Q: The target is 3-dehydroquinate dehydratase from Actinomycetes, with this sequence: MRQSDSEAQLLDWIHQAADAAEPVILNAGGLTHTSVALRDACAELSAPLIEVHISNVHAREEFRRHSYLSPIATGVIVGLGIQGYLLALRYLAEHVGT

The starting minibinder is: SRYRLIIFIPMIVGGKPIEVVLLYVGDKDDSRSIDEIRDEILETLEKAFSKDEEPGIIIRLEVEEIDDN

A model of the two together, with the target as the first chain:
Amino acid sequence: MRQSDSEAQLLDWIHQAADAAEPVILNAGGLTHTSVALRDACAELSAPLIEVHISNVHAREEFRRHSYLSPIATGVIVGLGIQGYLLALRYLAEHVGT
Amino acid sequence: SRYRLIIFIPMIVGGKPIEVVLLYVGDKDDSRSIDEIRDEILETLEKAFSKDEEPGIIIRLEVEEIDDN
């Protein structure tokens, strides 16, 4: 129940970003590996999407290596901790609107 | 997951307003609270985009937390 409610709210935020043509930095946690609905919502984004994971998913369980988001993301940042968000934001600051 | 965070990052880059949406669902294996994650993200971003480091970029962080309450 809570997982479904949480995903619905996340999808709503992504739809709002798509409507506003806003770039998105997304750490979807476990939904990255499990949610086709999230992938479909993200596919509606017209501005860049940066997928971020704090940990290096390639050094973890095999299922964490598959991302529904990576085929549609502008880029993917993994394993750099909170600094991954900074790198994503710097990229967007330099490339959005050009 | 109970950890859901949305941060709206309005910026001015080269005189152009843009808004970036940061969405964080969180990892159950992370021992940090949502408040600690929020504070660490905000502190990291504010340090990096200070006026001295990026003079053409102005950010104002607005945070909205998604709560199960």

A: All structures and binding effects here are computed predictions that experiments would still have to confirm.

Q: The first trial swaps the binder's isoleucine 6 to lysine and threonine 44 to isoleucine. Is it predicted to bind better or worse than the start?

A: Worse. Position 6 is in the first strand and 44 in the helix, but neither design settles convincingly on the target, so contacts offer no explanation. The start remains the parent, the best design so far.

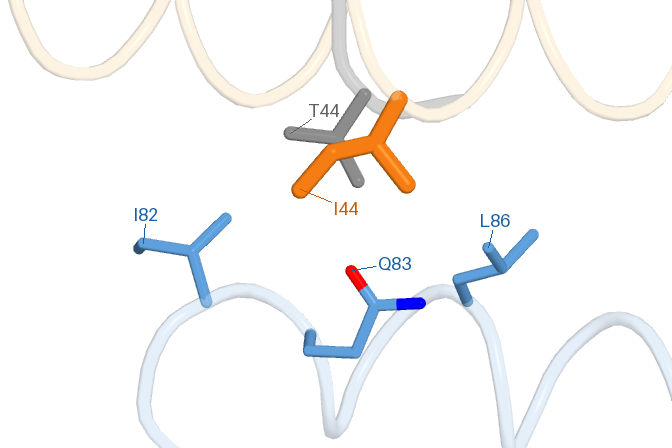
Threonine 44 to isoleucine near target Ile82, Gln83 and Leu86, with the old side chain gray, the new one orange and target residues blue. Each close-up shows one of several predicted models, with close polar atoms joined by dashes; only those that persist from model to model count as bonds in the text.

Q: Which way does affinity move with glycine 26 to serine, in the second strand, and alanine 48 to methionine, in the helix?

A: Downward, in the prediction. The binder's placement is still too uncertain to say why, and both swaps are dropped.

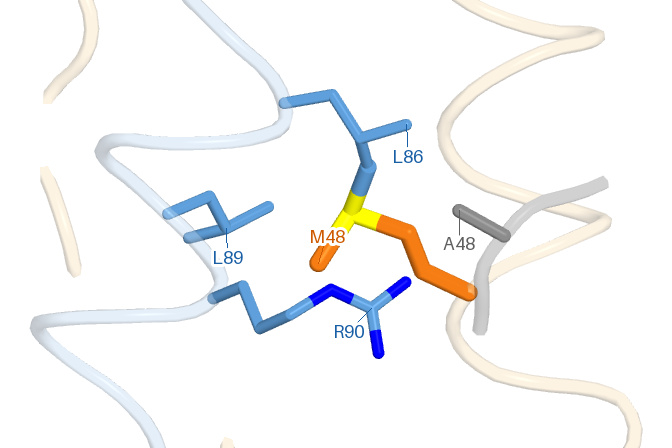
Alanine 48 to methionine near target Leu86, Leu89 and Arg90.

Q: Do leucine 45 to isoleucine and isoleucine 66 to glutamate improve on the parent?

A: Yes, predicted binding improves. A credible complex appears, with the helix's Ile45 against target Leu89 and the third strand's Glu66 against target Met1 and Gln9. Either swap could be responsible, and both enter the new parent.

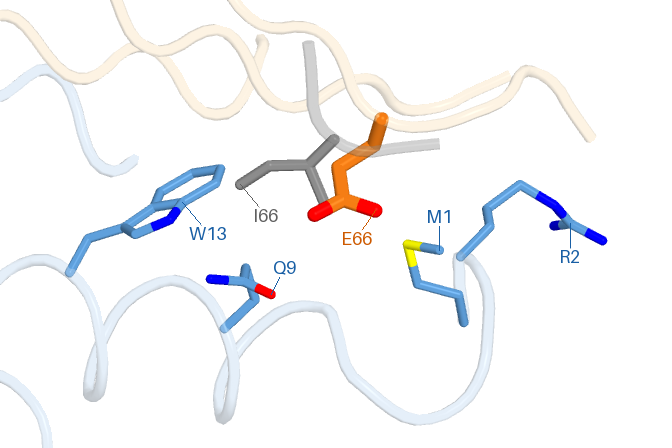
Isoleucine 66 to glutamate with target Met1, Arg2, Gln9 and Trp13.

Q: I'm considering ordering methionine 11 to phenylalanine. Better or worse?

A: Worse; modelled binding drops. In the parent, this first-strand methionine rests on target Leu89 and Ala93, and with phenylalanine the placement becomes unreliable again. A rigid ring may fit poorly where a flexible chain can adapt. Methionine stays.

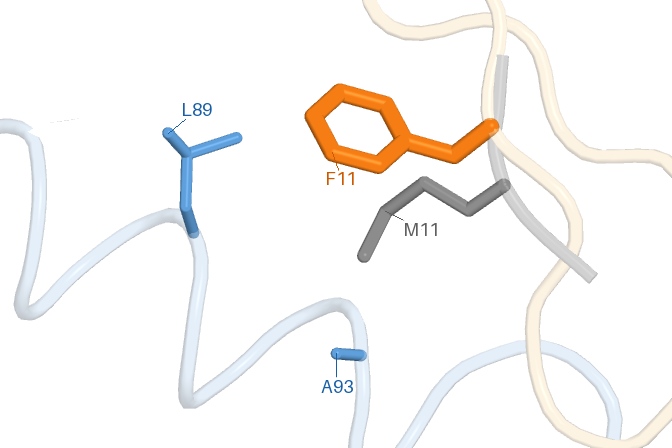
Methionine 11 to phenylalanine beside target Leu89 and Ala93.

Q: Where does affinity go with arginine 4 to tyrosine and isoleucine 6 to tryptophan?

A: Upward, as computed. In this first strand, Arg4 touched target Ser6 and Trp13, whereas Tyr4 lies along target Asp5, Ser6, Glu7 and Leu10 and forms a backbone hydrogen bond with Ser4. Trp6 keeps isoleucine's contact with target Trp13 and adds Met1 and Arg2, with a backbone bond to the latter. The broad rings plausibly cover more of the target's N-terminal end, and both carry forward.

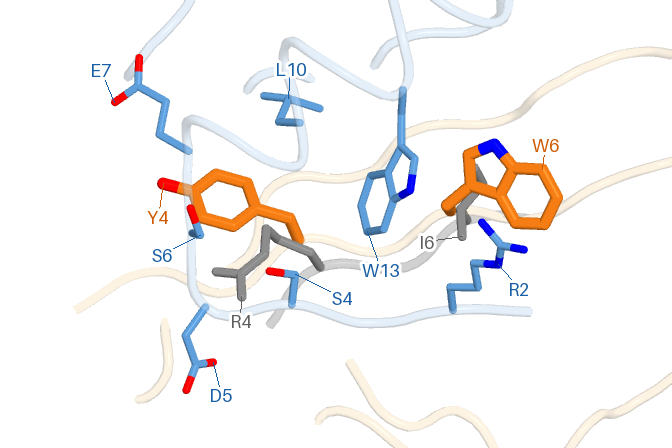
Arginine 4 to tyrosine and isoleucine 6 to tryptophan around target Arg2, Ser6, Leu10 and Trp13.

Q: Is binding improved by tyrosine 4 to arginine, tryptophan 6 to alanine and isoleucine 18 to arginine?

A: No, it is predicted to decline. The binder shifts, and although Arg4 hydrogen-bonds to target Ser6 and Ala6 still touches target Trp13, both backbone bonds made by these positions vanish. In the second strand, position 18 trades target Val96 for Pro23. Losing the rings may matter, but the three effects can't be separated. The parent stands.

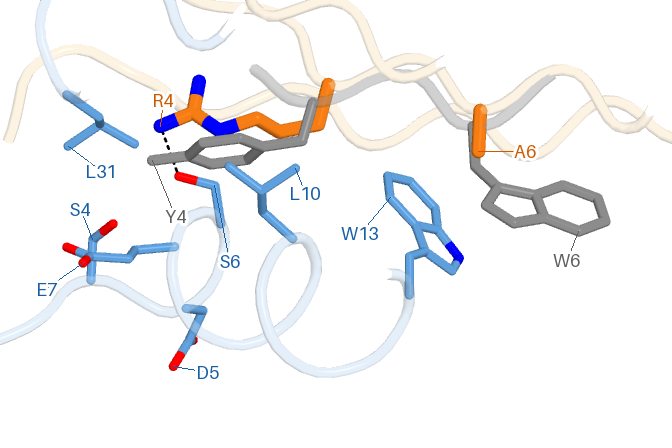
Tyrosine 4 to arginine and tryptophan 6 to alanine near target Ser6, Leu10 and Trp13.

Q: Would methionine 11 to alanine bind better or worse?

A: Worse, by prediction, so it is set aside. Met11 only grazes target Leu89 and Ala93 in this parent, and alanine makes no lasting contact. With phenylalanine also losing, the site seems to suit a pliable, nonpolar chain of intermediate bulk.

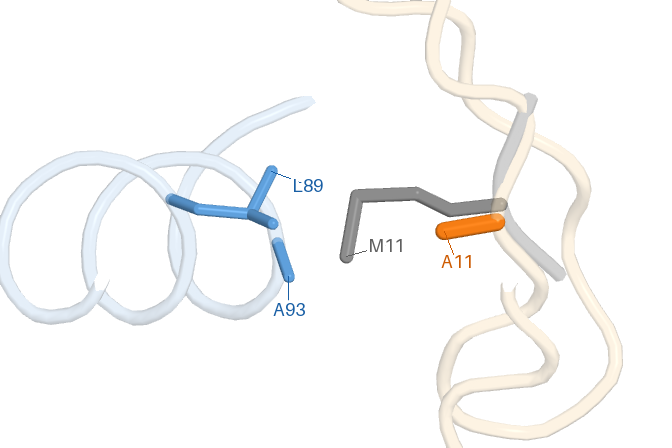
Methionine 11 to alanine beside target Leu89 and Ala93.

Q: Which direction does glutamate 40 to arginine take affinity?

A: Nowhere; the estimate stays about level. The helix's Glu40 leans on target Ile82, which arginine merely brushes. Neither has a charged partner on the target, which may be why reversal matters little. Glu40 is retained.

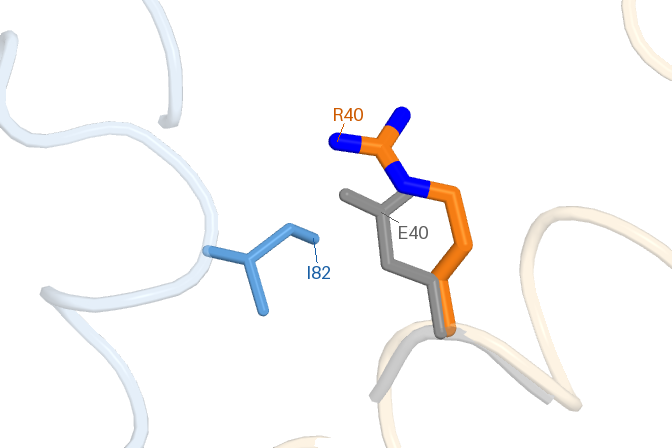
Glutamate 40 to arginine next to target Ile82.

Q: Does glutamate 19 to arginine improve binding?

A: No, predicted binding falls sharply. Glu19, in the second strand, sits close to the like-charged target Glu22, and arginine turns that pairing into a salt bridge. The contacts don't explain the loss, but they show that an attractive charge pair is no guarantee of a better design. The parent is unchanged.

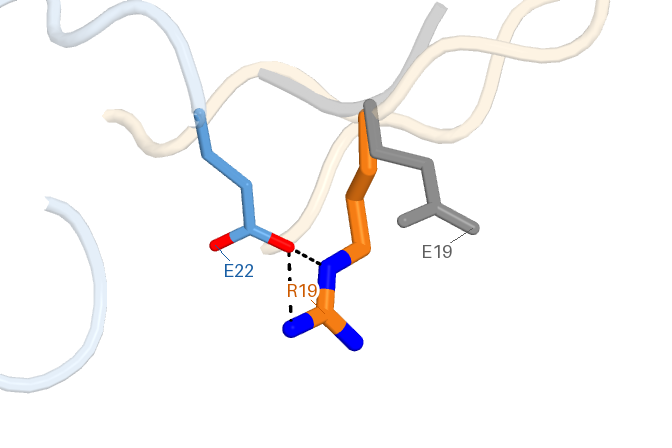
Glutamate 19 to arginine facing target Glu22.

Q: Is isoleucine 45 to histidine a better or worse one to order?

A: Far worse, as modelled. Ile45 presses on target Leu89, and with histidine the binder has no dependable placement. A polar ring probably suits this greasy helix face badly, so isoleucine stays.

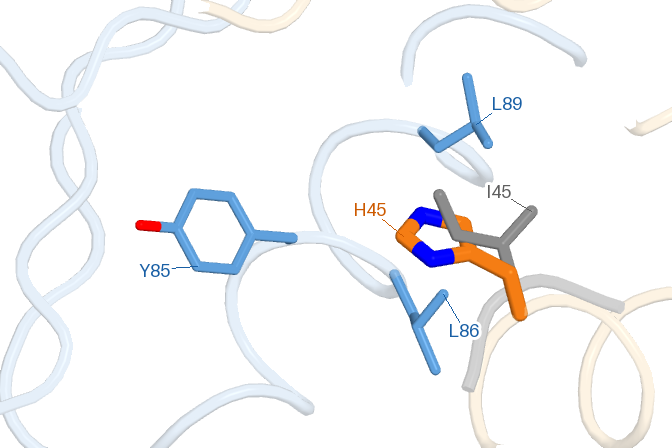
Isoleucine 45 to histidine near target Tyr85, Leu86 and Leu89.

Q: How does affinity move with tyrosine 24 to valine?

A: Predicted affinity rises. This second-strand tyrosine touched target Asn27, while valine nestles against target Tyr85. Valine's small, branched side chain favors strands and may fit more snugly here. This is the new parent.

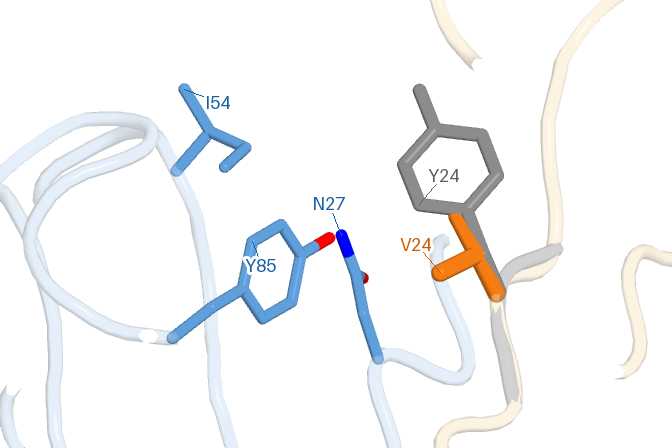
Tyrosine 24 to valine with target Asn27, Ile54 and Tyr85.

Q: Do leucine 23 to isoleucine, threonine 44 to leucine and isoleucine 45 to phenylalanine improve on it?

A: Yes, computed binding improves. Ile23 keeps the second strand's backbone bonds to target Ile25 and Asn27 and its contacts with Trp13 and Ile14, exchanging target Leu10 and Val24 for Leu26. On the helix, Leu44 adds target Gln83 to Ile82 and Leu86, and Phe45 adds target Tyr85 to Leu86 and Leu89. Fuller nonpolar coverage is a likely reason, though no swap is tested alone. All three are kept.

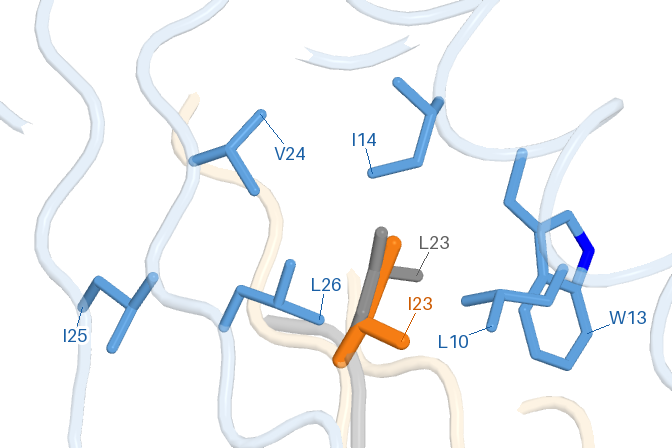
Leucine 23 to isoleucine among target Leu10, Trp13, Ile14, Val24, Ile25 and Leu26.

Q: Are valine 21 to isoleucine and glutamate 65 to aspartate better or worse together?

A: Worse in the prediction, and neither is adopted. Like valine, the second strand's Ile21 touches target Glu22 and makes backbone bonds to Pro23 and Ile25. Position 65, in the third strand, has no stable contact either way. Elsewhere, binder Ile23 and Glu66 leave target Trp13, which might contribute.

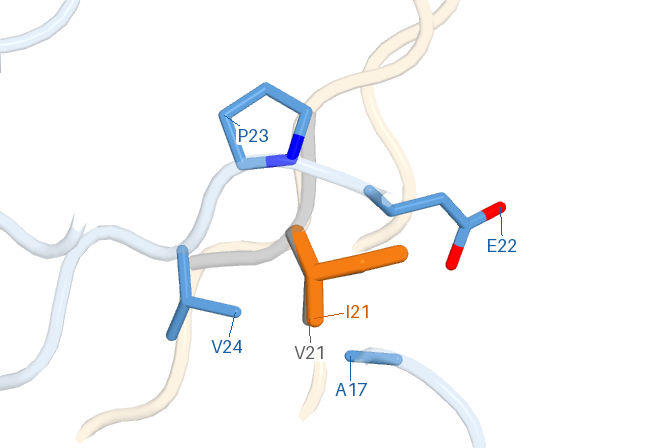
Valine 21 to isoleucine near target Ala17, Glu22, Pro23 and Val24.

Q: Which way does affinity go with methionine 11 to phenylalanine, lysine 28 to valine and glutamate 65 to aspartate?

A: Steeply downward, the prediction says. Phe11 adds target Ala93 to Leu89, loop position 28 stays off the target, and Asp65 skims target Arg2. Binder Glu54 also loses its salt bridge with target Arg90. The result fits phenylalanine's earlier showing, though the other swaps could share the blame. The parent holds.

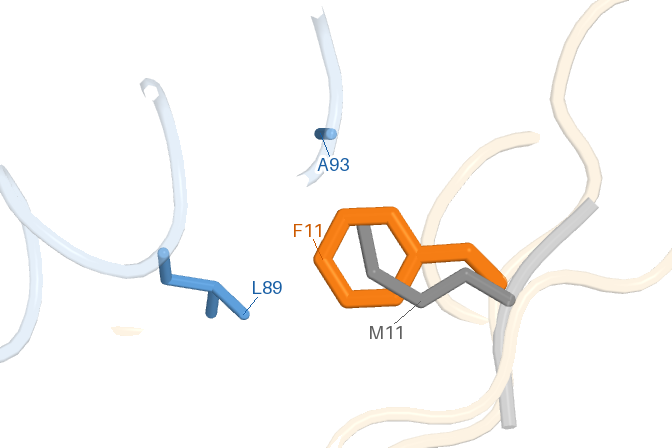
Methionine 11 to phenylalanine by target Leu89 and Ala93.

Q: Is binding improved with phenylalanine 49 to leucine and serine 50 to glycine?

A: No, it is expected to weaken. The helix's Phe49 reaches target Leu86 and Leu89, and the smaller leucine loses both. Loop position 50 holds no contact before or after, though glycine could loosen the backbone. Both are discarded.

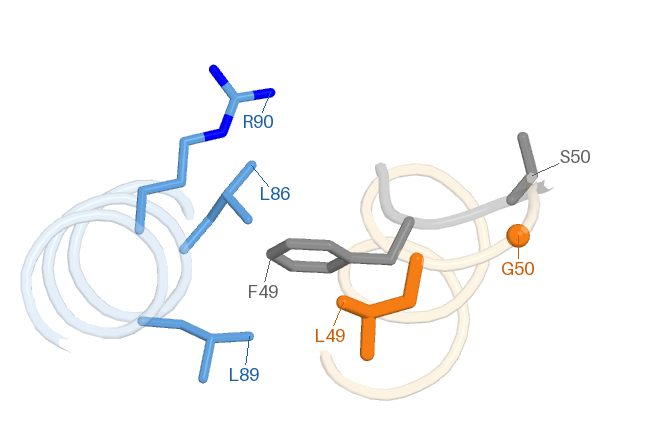
Phenylalanine 49 to leucine and serine 50 to glycine near target Leu86, Leu89 and Arg90.

Q: If I order valine 13 to glutamate, should I expect better or worse binding?

A: Much worse, as predicted. The first strand's Val13 sits on target Ala93, while glutamate makes only glancing contact with Ala93, Val96 and Gly97. A charge is probably unwelcome on this nonpolar patch, so valine remains.

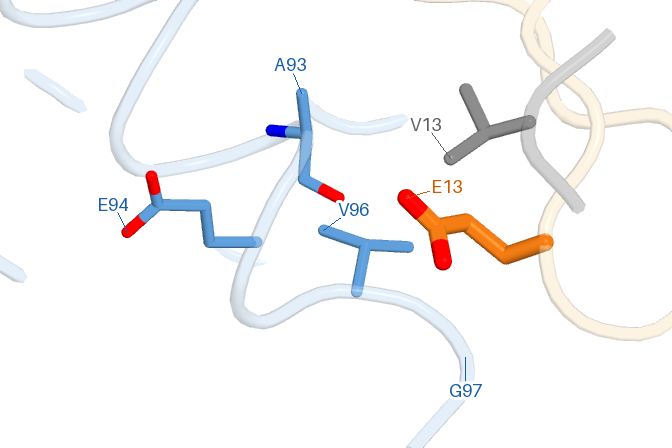
Valine 13 to glutamate near target Ala93, Glu94, Val96 and Gly97, with the old binder overlaid on the new pose.

Q: Where does affinity head with valine 21 to isoleucine and serine 31 to proline?

A: Downward in the model, leaving the parent in place. Ile21 again reproduces valine's contacts, and loop position 31 makes none that persist, but binder Val20 slips off target Pro23 and binder Val25 off target Leu10. Ile21 now features in two losses, though never alone.

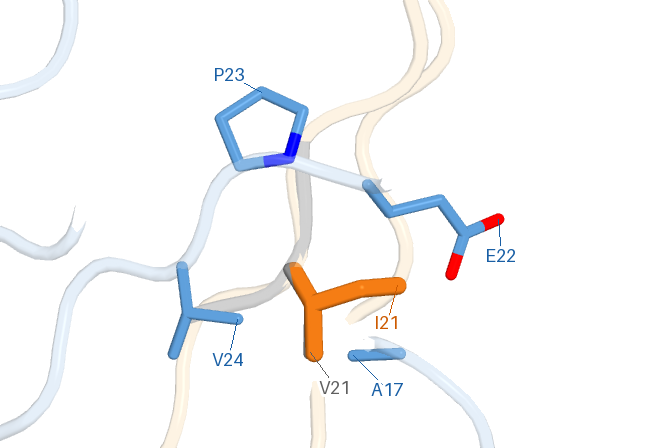
Valine 21 to isoleucine alongside target Ala17, Glu22, Pro23 and Val24.

Q: Do glutamate 19 to histidine and glutamate 65 to aspartate improve binding?

A: No, computed binding declines, and both are left out. His19 rests on target Glu22 without the like-charge pairing, while Asp65 has no lasting contact. As with arginine, easing the apparent repulsion brings no gain, although Asp65 clouds this comparison.

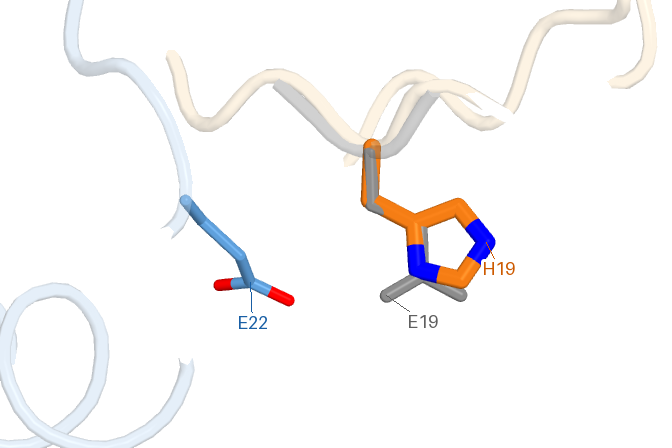
Glutamate 19 to histidine facing target Glu22.

Q: Which design is best overall?

A: The parent carrying Tyr4, Trp6, Ile23, Val24, Leu44, Phe45 and Glu66. It has a confidently modelled interface and is predicted to bind far better than the start.

Its sequence is: SRYYLWIFIPMIVGGKPIEVVLIVVGDKDDSRSIDEIRDEILELFEKAFSKDEEPGIIIRLEVEEEDDN

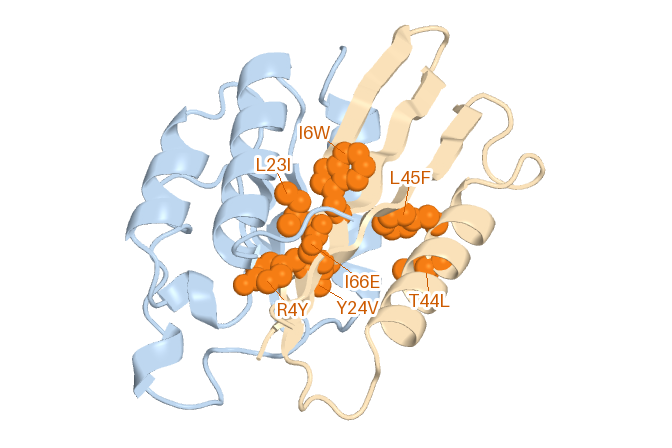
The final complex, with the target pale blue, the binder pale orange and side chains that differ from the start as orange spheres.

Q: What does this target want from a binder?

A: The predictions favor a strand that pairs with the target's, through backbone bonds from binder Val21, Ile23 and Val25 to target Pro23, Ile25 and Asn27, with nonpolar packing on both sides.

On one side, binder Tyr4, Trp6 and Ile23 gather around target Trp13, with Glu66 alongside. On the other, the target helix from Ile82 to Ala93 favors large hydrophobic residues at binder positions 44, 45 and 49, compact valines at 13 and 24, and flexible methionine at 11. Binder Glu54 adds a salt bridge to target Arg90.

The predictions argue against histidine at binder position 45, glutamate at 13, phenylalanine or alanine at 11, and arginine at 19, however inviting its salt bridge looks. Isoleucine at 21, aspartate at 65 and leucine at 49 are also suspect, though each appears only alongside other swaps.